# Reshaping a nanobody against a CoA-binding domain

A lysine on one of the target's loops meets the starting nanobody in two ways, through a salt bridge and a hydrogen bond to the binder's backbone. The target is a CoA-binding domain-containing protein, and the site spans several loops and helices.

Target sequence: MERDSCTDDDIRKIYTLKNIAVVGMSKNPDKAAHYVPRYLIDNGFNVIPVNPTATEILGRKCYPTLLDVPDTVDIVDVFRPSDQVLQVIEESVKIKPKVIWLQEGIHNLEAEDVARKAGIPIVVFNRCMLAEHQRLF

Starting nanobody: QVQLQESGGGLVQPGGSLRLSCIASGRTSSIVHMGWFRQVPGKERTFVSGIRTHSGRTYYVNSVKGRFTISRDRAKNTVYLQMNSLKPEDTAVYYCAASINFFSDAYWGQGTQVTVSS

Predicted starting complex, target first:
Amino acid sequence: MERDSCTDDDIRKIYTLKNIAVVGMSKNPDKAAHYVPRYLIDNGFNVIPVNPTATEILGRKCYPTLLDVPDTVDIVDVFRPSDQVLQVIEESVKIKPKVIWLQEGIHNLEAEDVARKAGIPIVVFNRCMLAEHQRLF
Amino acid sequence: QVQLQESGGGLVQPGGSLRLSCIASGRTSSIVHMGWFRQVPGKERTFVSGIRTHSGRTYYVNSVKGRFTISRDRAKNTVYLQMNSLKPEDTAVYYCAASINFFSDAYWGQGTQVTVSS
């Protein structure tokens, strides 16, 4: 299932970026959608929660949609099931991030193709940002 | 459909070591991730370490990296957490968790107490 074409150097370059909008971020500390962004915060990244069901997560203002985020977004980190990814990607390309990252278990060829055709330089899928950070650093 | 049984907790002095075990039973072939969480009374349960079952990739929170090692015996469906250089702040109930996907609630063990005290 893991078929993205990113090299380790491509992945290392992603971690030079600081502003990460986390779509589907969770308030529930048992979930990867919570403890992965928590790890990113602890390692110096600027995490911006995006979730229509919450107003604050980990002490950070949570925005209902990506389009509501006032900050520059370098990375869109997606914690949504594969069958919901297309809508997320269509919204993401409007803010022109440098990276769209689909977390573990998430793969949607149509959505990924949309992102690439819209000019998103890097599309990652079925990888964990916590796990990759620890593997490479 | 997955049952988890932890063992290996106890009382240990600062600088000491413990090894936690977690045996999985039931429909274990569907498990994609196993990990350890810990909870201090009155606090939220927090992630400690995890392992992807297919690739064997491991990961840790910063506070335990270099001191704790997660490993897996596939034949025994068992995950271990080797805890070295233990500190009083590692005192908690440790829970094993197993996930069949990343969006559903995980399966949880009953917890095992680790106490680090002089």

Numbering runs sequentially along each chain, without an antibody scheme. All structures and binding outcomes here are predicted, not measured.

That lysine is the target's K31, and its partners are D105 and F103 in the binder's CDR3. CDR2 reaches the target's E104, L130 and A131, while the framework covers D30 and Y35. Each step modifies the incumbent, the best design so far, and is compared with it.

Step 1. What happens with R57T in CDR2 and F102A in CDR3? Result: the modelled interaction gets weaker. T57 still touches the target's R135, without arginine's like charge, but leaves A131. A102 gives up target G105 while gaining F79, Q103 and a backbone hydrogen bond with E104. The pose shifts, and although new contacts form, the binder's F37 and F47 lose their packing on target D30 and Y35, which may be the cost.

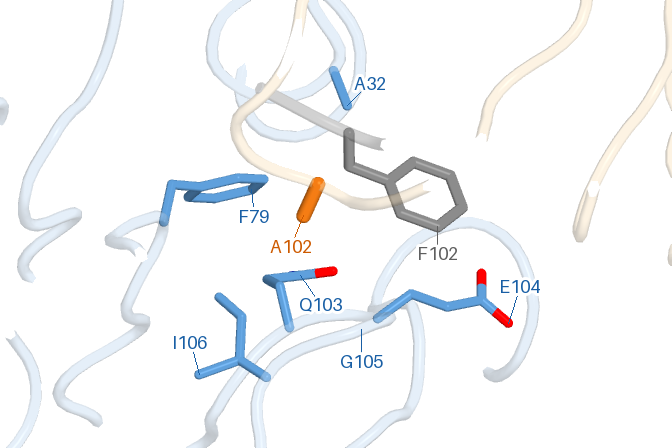
F102A near target F79, Q103 and E104, with the old side chain gray, the new one orange and target residues blue. Each close-up shows one of several predicted models, with close polar atoms joined by dashes; only those that persist from model to model count as bonds in the text.

Step 2. How do F103Y and S104A in CDR3 fare? Result: predicted binding is weaker. F103 lies against the target's F79, R80, P81 and I106. Tyrosine keeps the last three but loses F79 and the backbone hydrogen bond to K31, while A104 loses serine's faint touch on K31. Either substitution could be responsible.

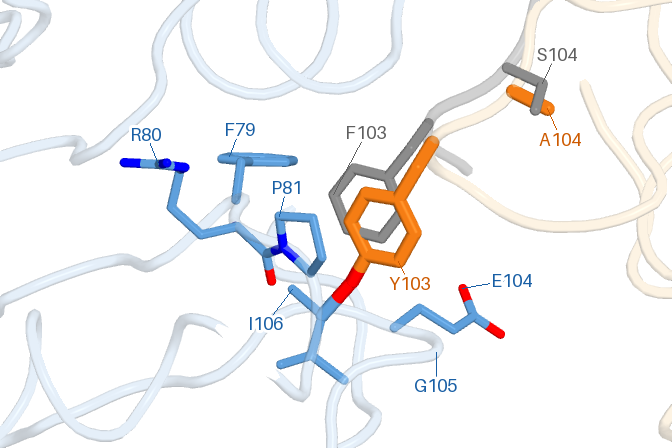
F103Y and S104A beside target F79, R80, P81 and I106.

Step 3. What does Y59W do in CDR2? Result: it is predicted to impair binding severely. Y59 rests on the target's helical L130 and A131, whereas the tryptophan variant has no reliable pose. The larger ring may simply not fit.

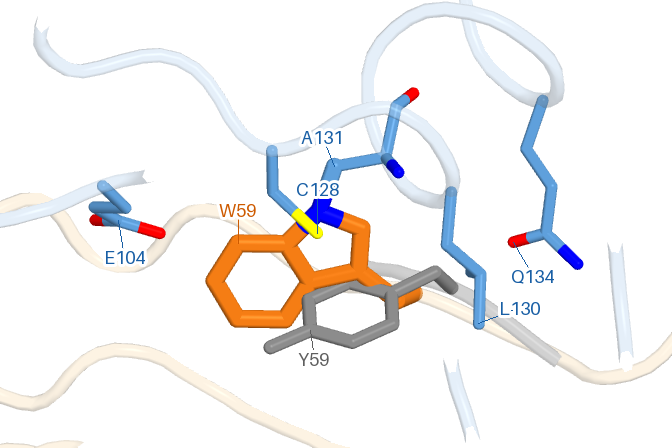
Y59W near target L130, A131 and Q134.

Step 4. What about F102V with F103N? Result: this design is predicted to bind more weakly. V102 only grazes the target's E104 and G105, and N103 only brushes K31 and P81. A small polar amide is probably a poor replacement for the ring at 103, though the two effects cannot be separated.

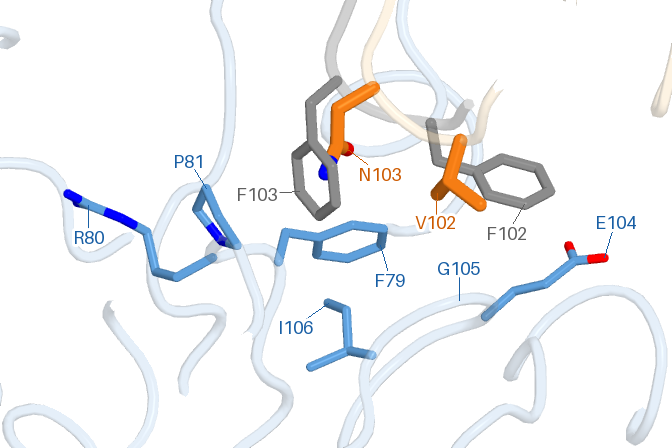
F102V and F103N near target F79, P81, E104 and G105.

Step 5. How does R57E combine with F103M? Result: the modelled interaction gets much weaker. In principle, glutamate could pair with the target's R135, and methionine keeps position 103 hydrophobic. But no dependable pose emerges, so contacts cannot explain the loss.

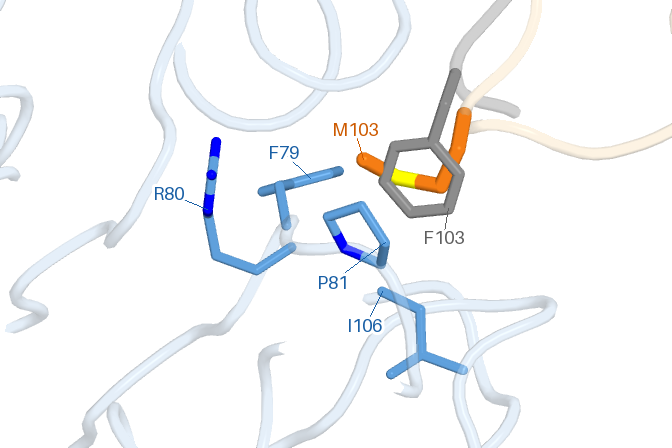
F103M with target F79, R80, P81 and I106.

Step 6. What follows from H54R and R57I, both in CDR2? Result: the pair is predicted to improve binding. Position 54 has no lasting target contact before or after. I57 only skims the target's A131, but it removes a positive charge from beside R135. Relieved repulsion is plausible, although neither substitution is tested alone and the designs in steps 1 and 5 also removed that charge. This design becomes the incumbent.

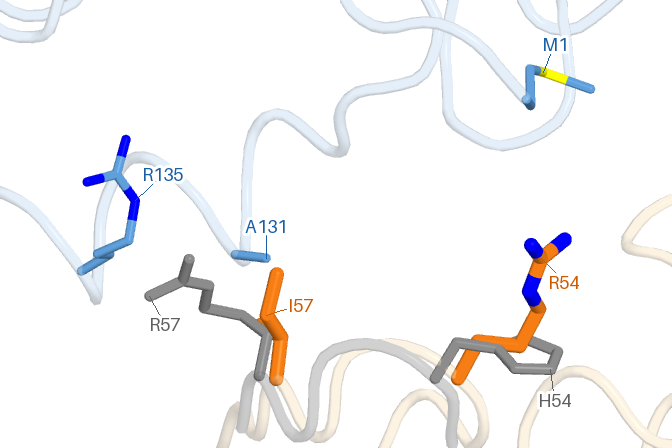
H54R and R57I with target A131 and R135.

Step 7. What does F102A do by itself? Result: predicted binding is far weaker. The incumbent's F102 leans on the target's E104, which alanine hardly reaches. That small contact change does not readily explain so large a drop.

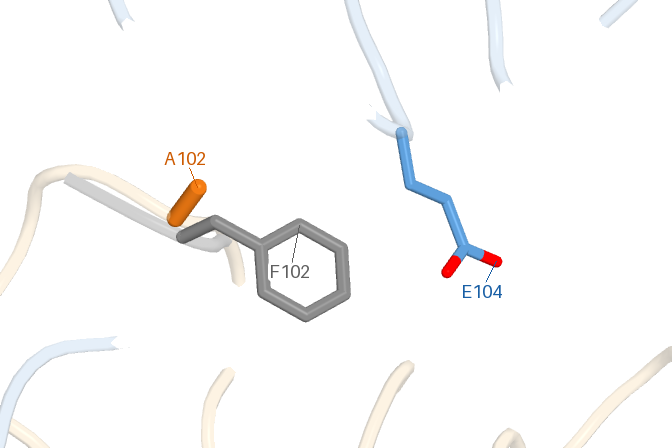
F102A beside target E104.

Step 8. And F102A together with F103D? Result: the combination is predicted to impair binding. A102 contacts the target's F79 and E104, hydrogen bonding to the latter's backbone. D103 keeps R80 and P81 but loses F79, I106 and the bond to K31. Aspartate seems ill suited to those hydrophobic neighbours, even with an arginine nearby.

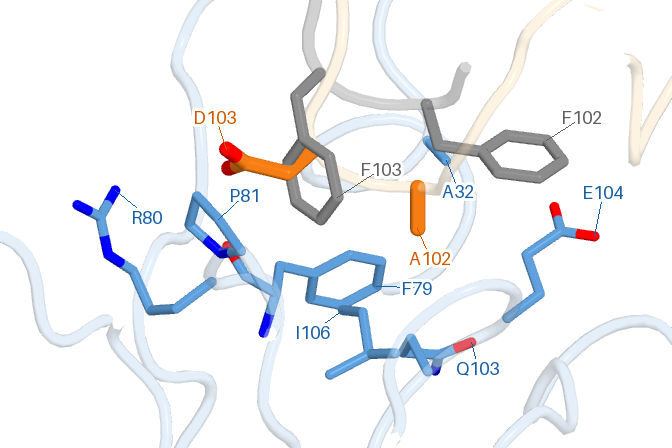
F102A and F103D among target F79, R80, P81, E104 and I106.

Step 9. What does V32A in CDR1 change? Result: the modelled interaction gets stronger. Neither valine nor alanine makes steady contact with the target, yet the binder's F102 gains packing against the target's A32, F79 and C128. The effect looks indirect, perhaps because a smaller side chain lets CDR3 settle differently. V32A joins the incumbent.

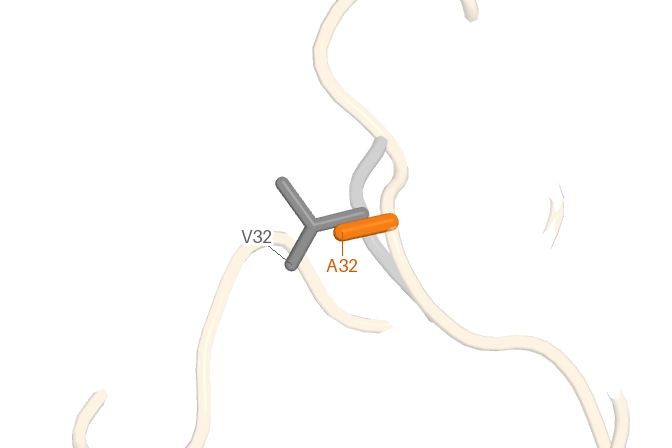
V32A, with no target residue close enough to be drawn.

Step 10. How do I57L and F103W compare with the incumbent? Result: the variant is predicted to bind more weakly. L57 now contacts the target's R135. W103 preserves the hydrogen bond to K31 and the packing on P81 and I106, but trades F79 and R80 for G105. As with tyrosine, the altered ring misses F79, suggesting that shape matters as well as aromaticity, though I57L may contribute.

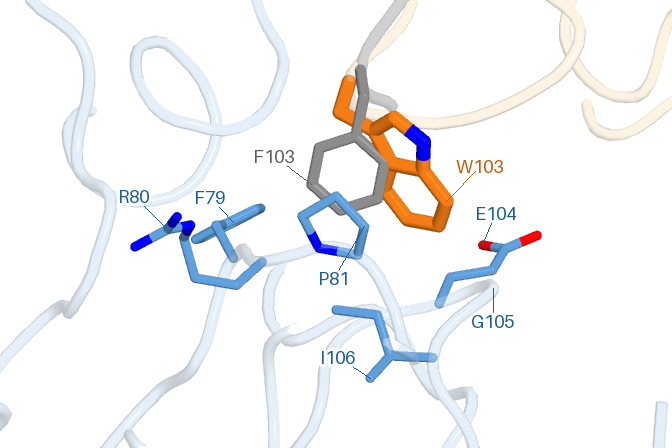
F103W near target F79, R80, P81, G105 and I106.

Step 11. What happens with H33T in CDR1 and D105G in CDR3? Result: predicted binding is much weaker. The incumbent's H33 hydrogen bonds to the target's E104, and D105 forms the salt bridge with K31. Neither replacement holds a contact. The binder's F103 also loses its bond to K31, and F102 leaves target F79 and C128, so the damage seems to spread along CDR3.

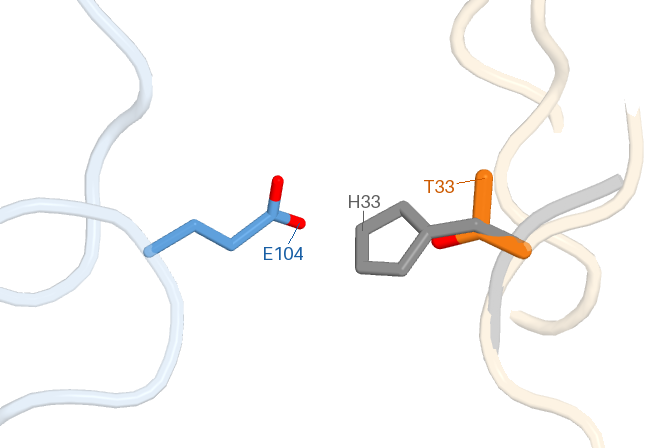
H33T beside target E104.

Step 12. What about F102I with F103D? Result: the modelled interaction weakens. I102 retains the target's A32 and F79 but not Q103, E104 or C128. D103 makes only glancing contact with K31 and P81, and the binder's H33 loses its hydrogen bond to E104. Both replacements cover less of the target than the rings did.

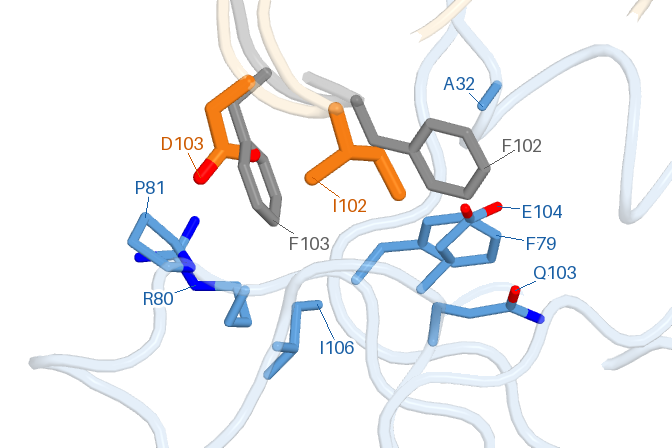
F102I and F103D near target A32, F79, P81 and E104.

Step 13. How does F102A behave now that V32A is present? Result: it is predicted to impair binding. F102 spans the target's A32, F79, Q103, E104 and C128, whereas alanine just brushes K31. The bond from binder H33 to E104 also disappears. In this background, the ring appears to supply useful packing.

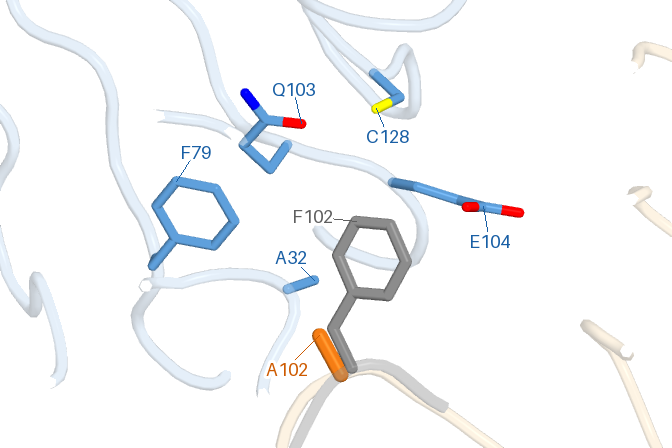
F102A with target A32, F79, Q103, E104 and C128.

Step 14. What does F103D do alone? Result: the design is predicted to bind more weakly. Aspartate only grazes the target's K31 and P81, giving up the backbone hydrogen bond and the ring's packing. The binder's F102 picks up R80 and I106, but loses target A32, and H33 parts from E104. With the substitution isolated, the evidence that this patch prefers phenylalanine to an acid is direct.

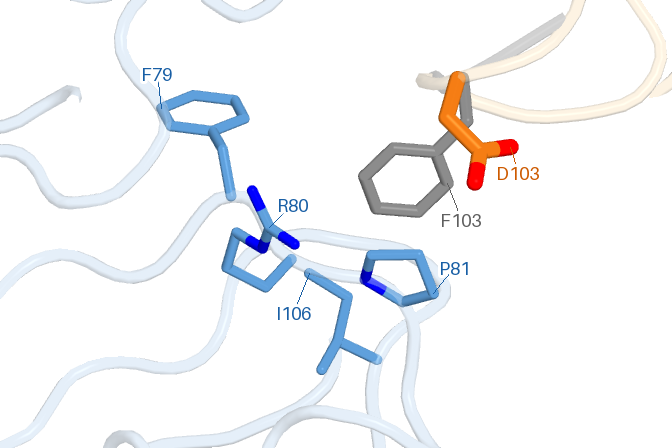
F103D beside target F79, R80, P81 and I106.

Step 15. What comes of pairing Y59M with F102A? Result: predicted binding is stronger. M59 keeps the target's L130 and drops A131. A102 again only brushes K31, and the binder's H33 leaves E104, but its S104 gains a backbone hydrogen bond to K31. Only Y59M separates this design from step 13, so methionine makes the difference in this background. Its flexible chain may suit the helix better than a ring does. Both substitutions are carried forward.

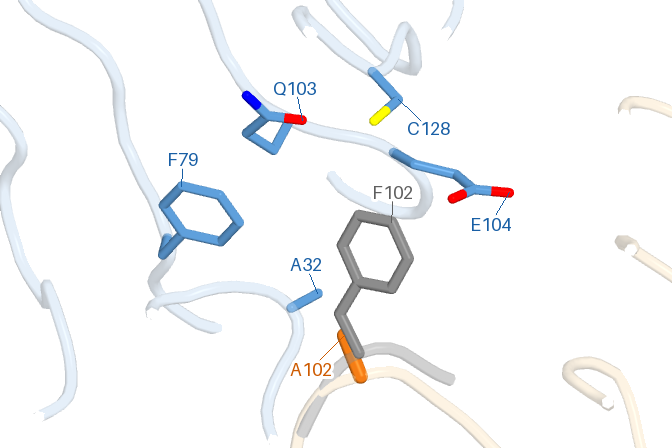
F102A near target A32, F79, Q103, E104 and C128.

That incumbent is the best design overall. It carries V32A, H54R, R57I, Y59M and F102A, has a confidently modelled interface, and is predicted to bind far more tightly than the start.

Final nanobody: QVQLQESGGGLVQPGGSLRLSCIASGRTSSIAHMGWFRQVPGKERTFVSGIRTRSGITMYVNSVKGRFTISRDRAKNTVYLQMNSLKPEDTAVYYCAASINAFSDAYWGQGTQVTVSS

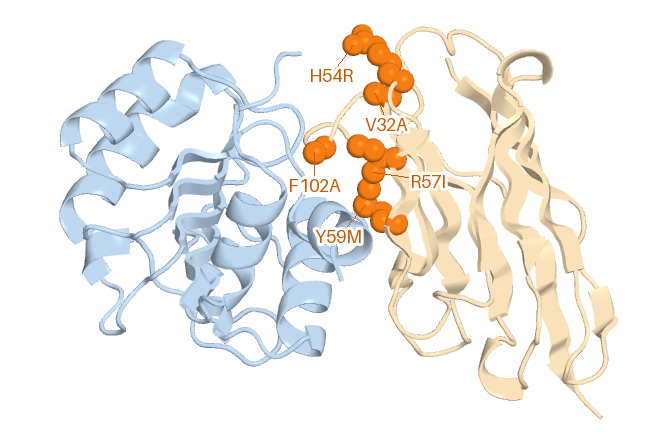
The final complex, with the target pale blue, the binder pale orange and side chains that differ from the start as orange spheres.

So what does this target want? The predictions favor phenylalanine at binder position 103, covering target F79, R80, P81 and I106. They favor engaging target K31 through an acid at 105 and backbone hydrogen bonds from 103 and 104. In CDR2, the best design pairs R52 with target E104 and sets a flexible, hydrophobic M59 against L130. Its framework, never varied, places aromatic F37, F47 and W108 around target D30 and Y35, with R45 forming a salt bridge to D30.

Away from the main contacts, the predictions favor a small alanine at binder position 32 and, as a pair, R54 and I57. They argue against tryptophan at 59, replacing F103 (most clearly with aspartate), and removing H33 and D105 together. Position 102 depends on context: alanine there is favored only alongside M59.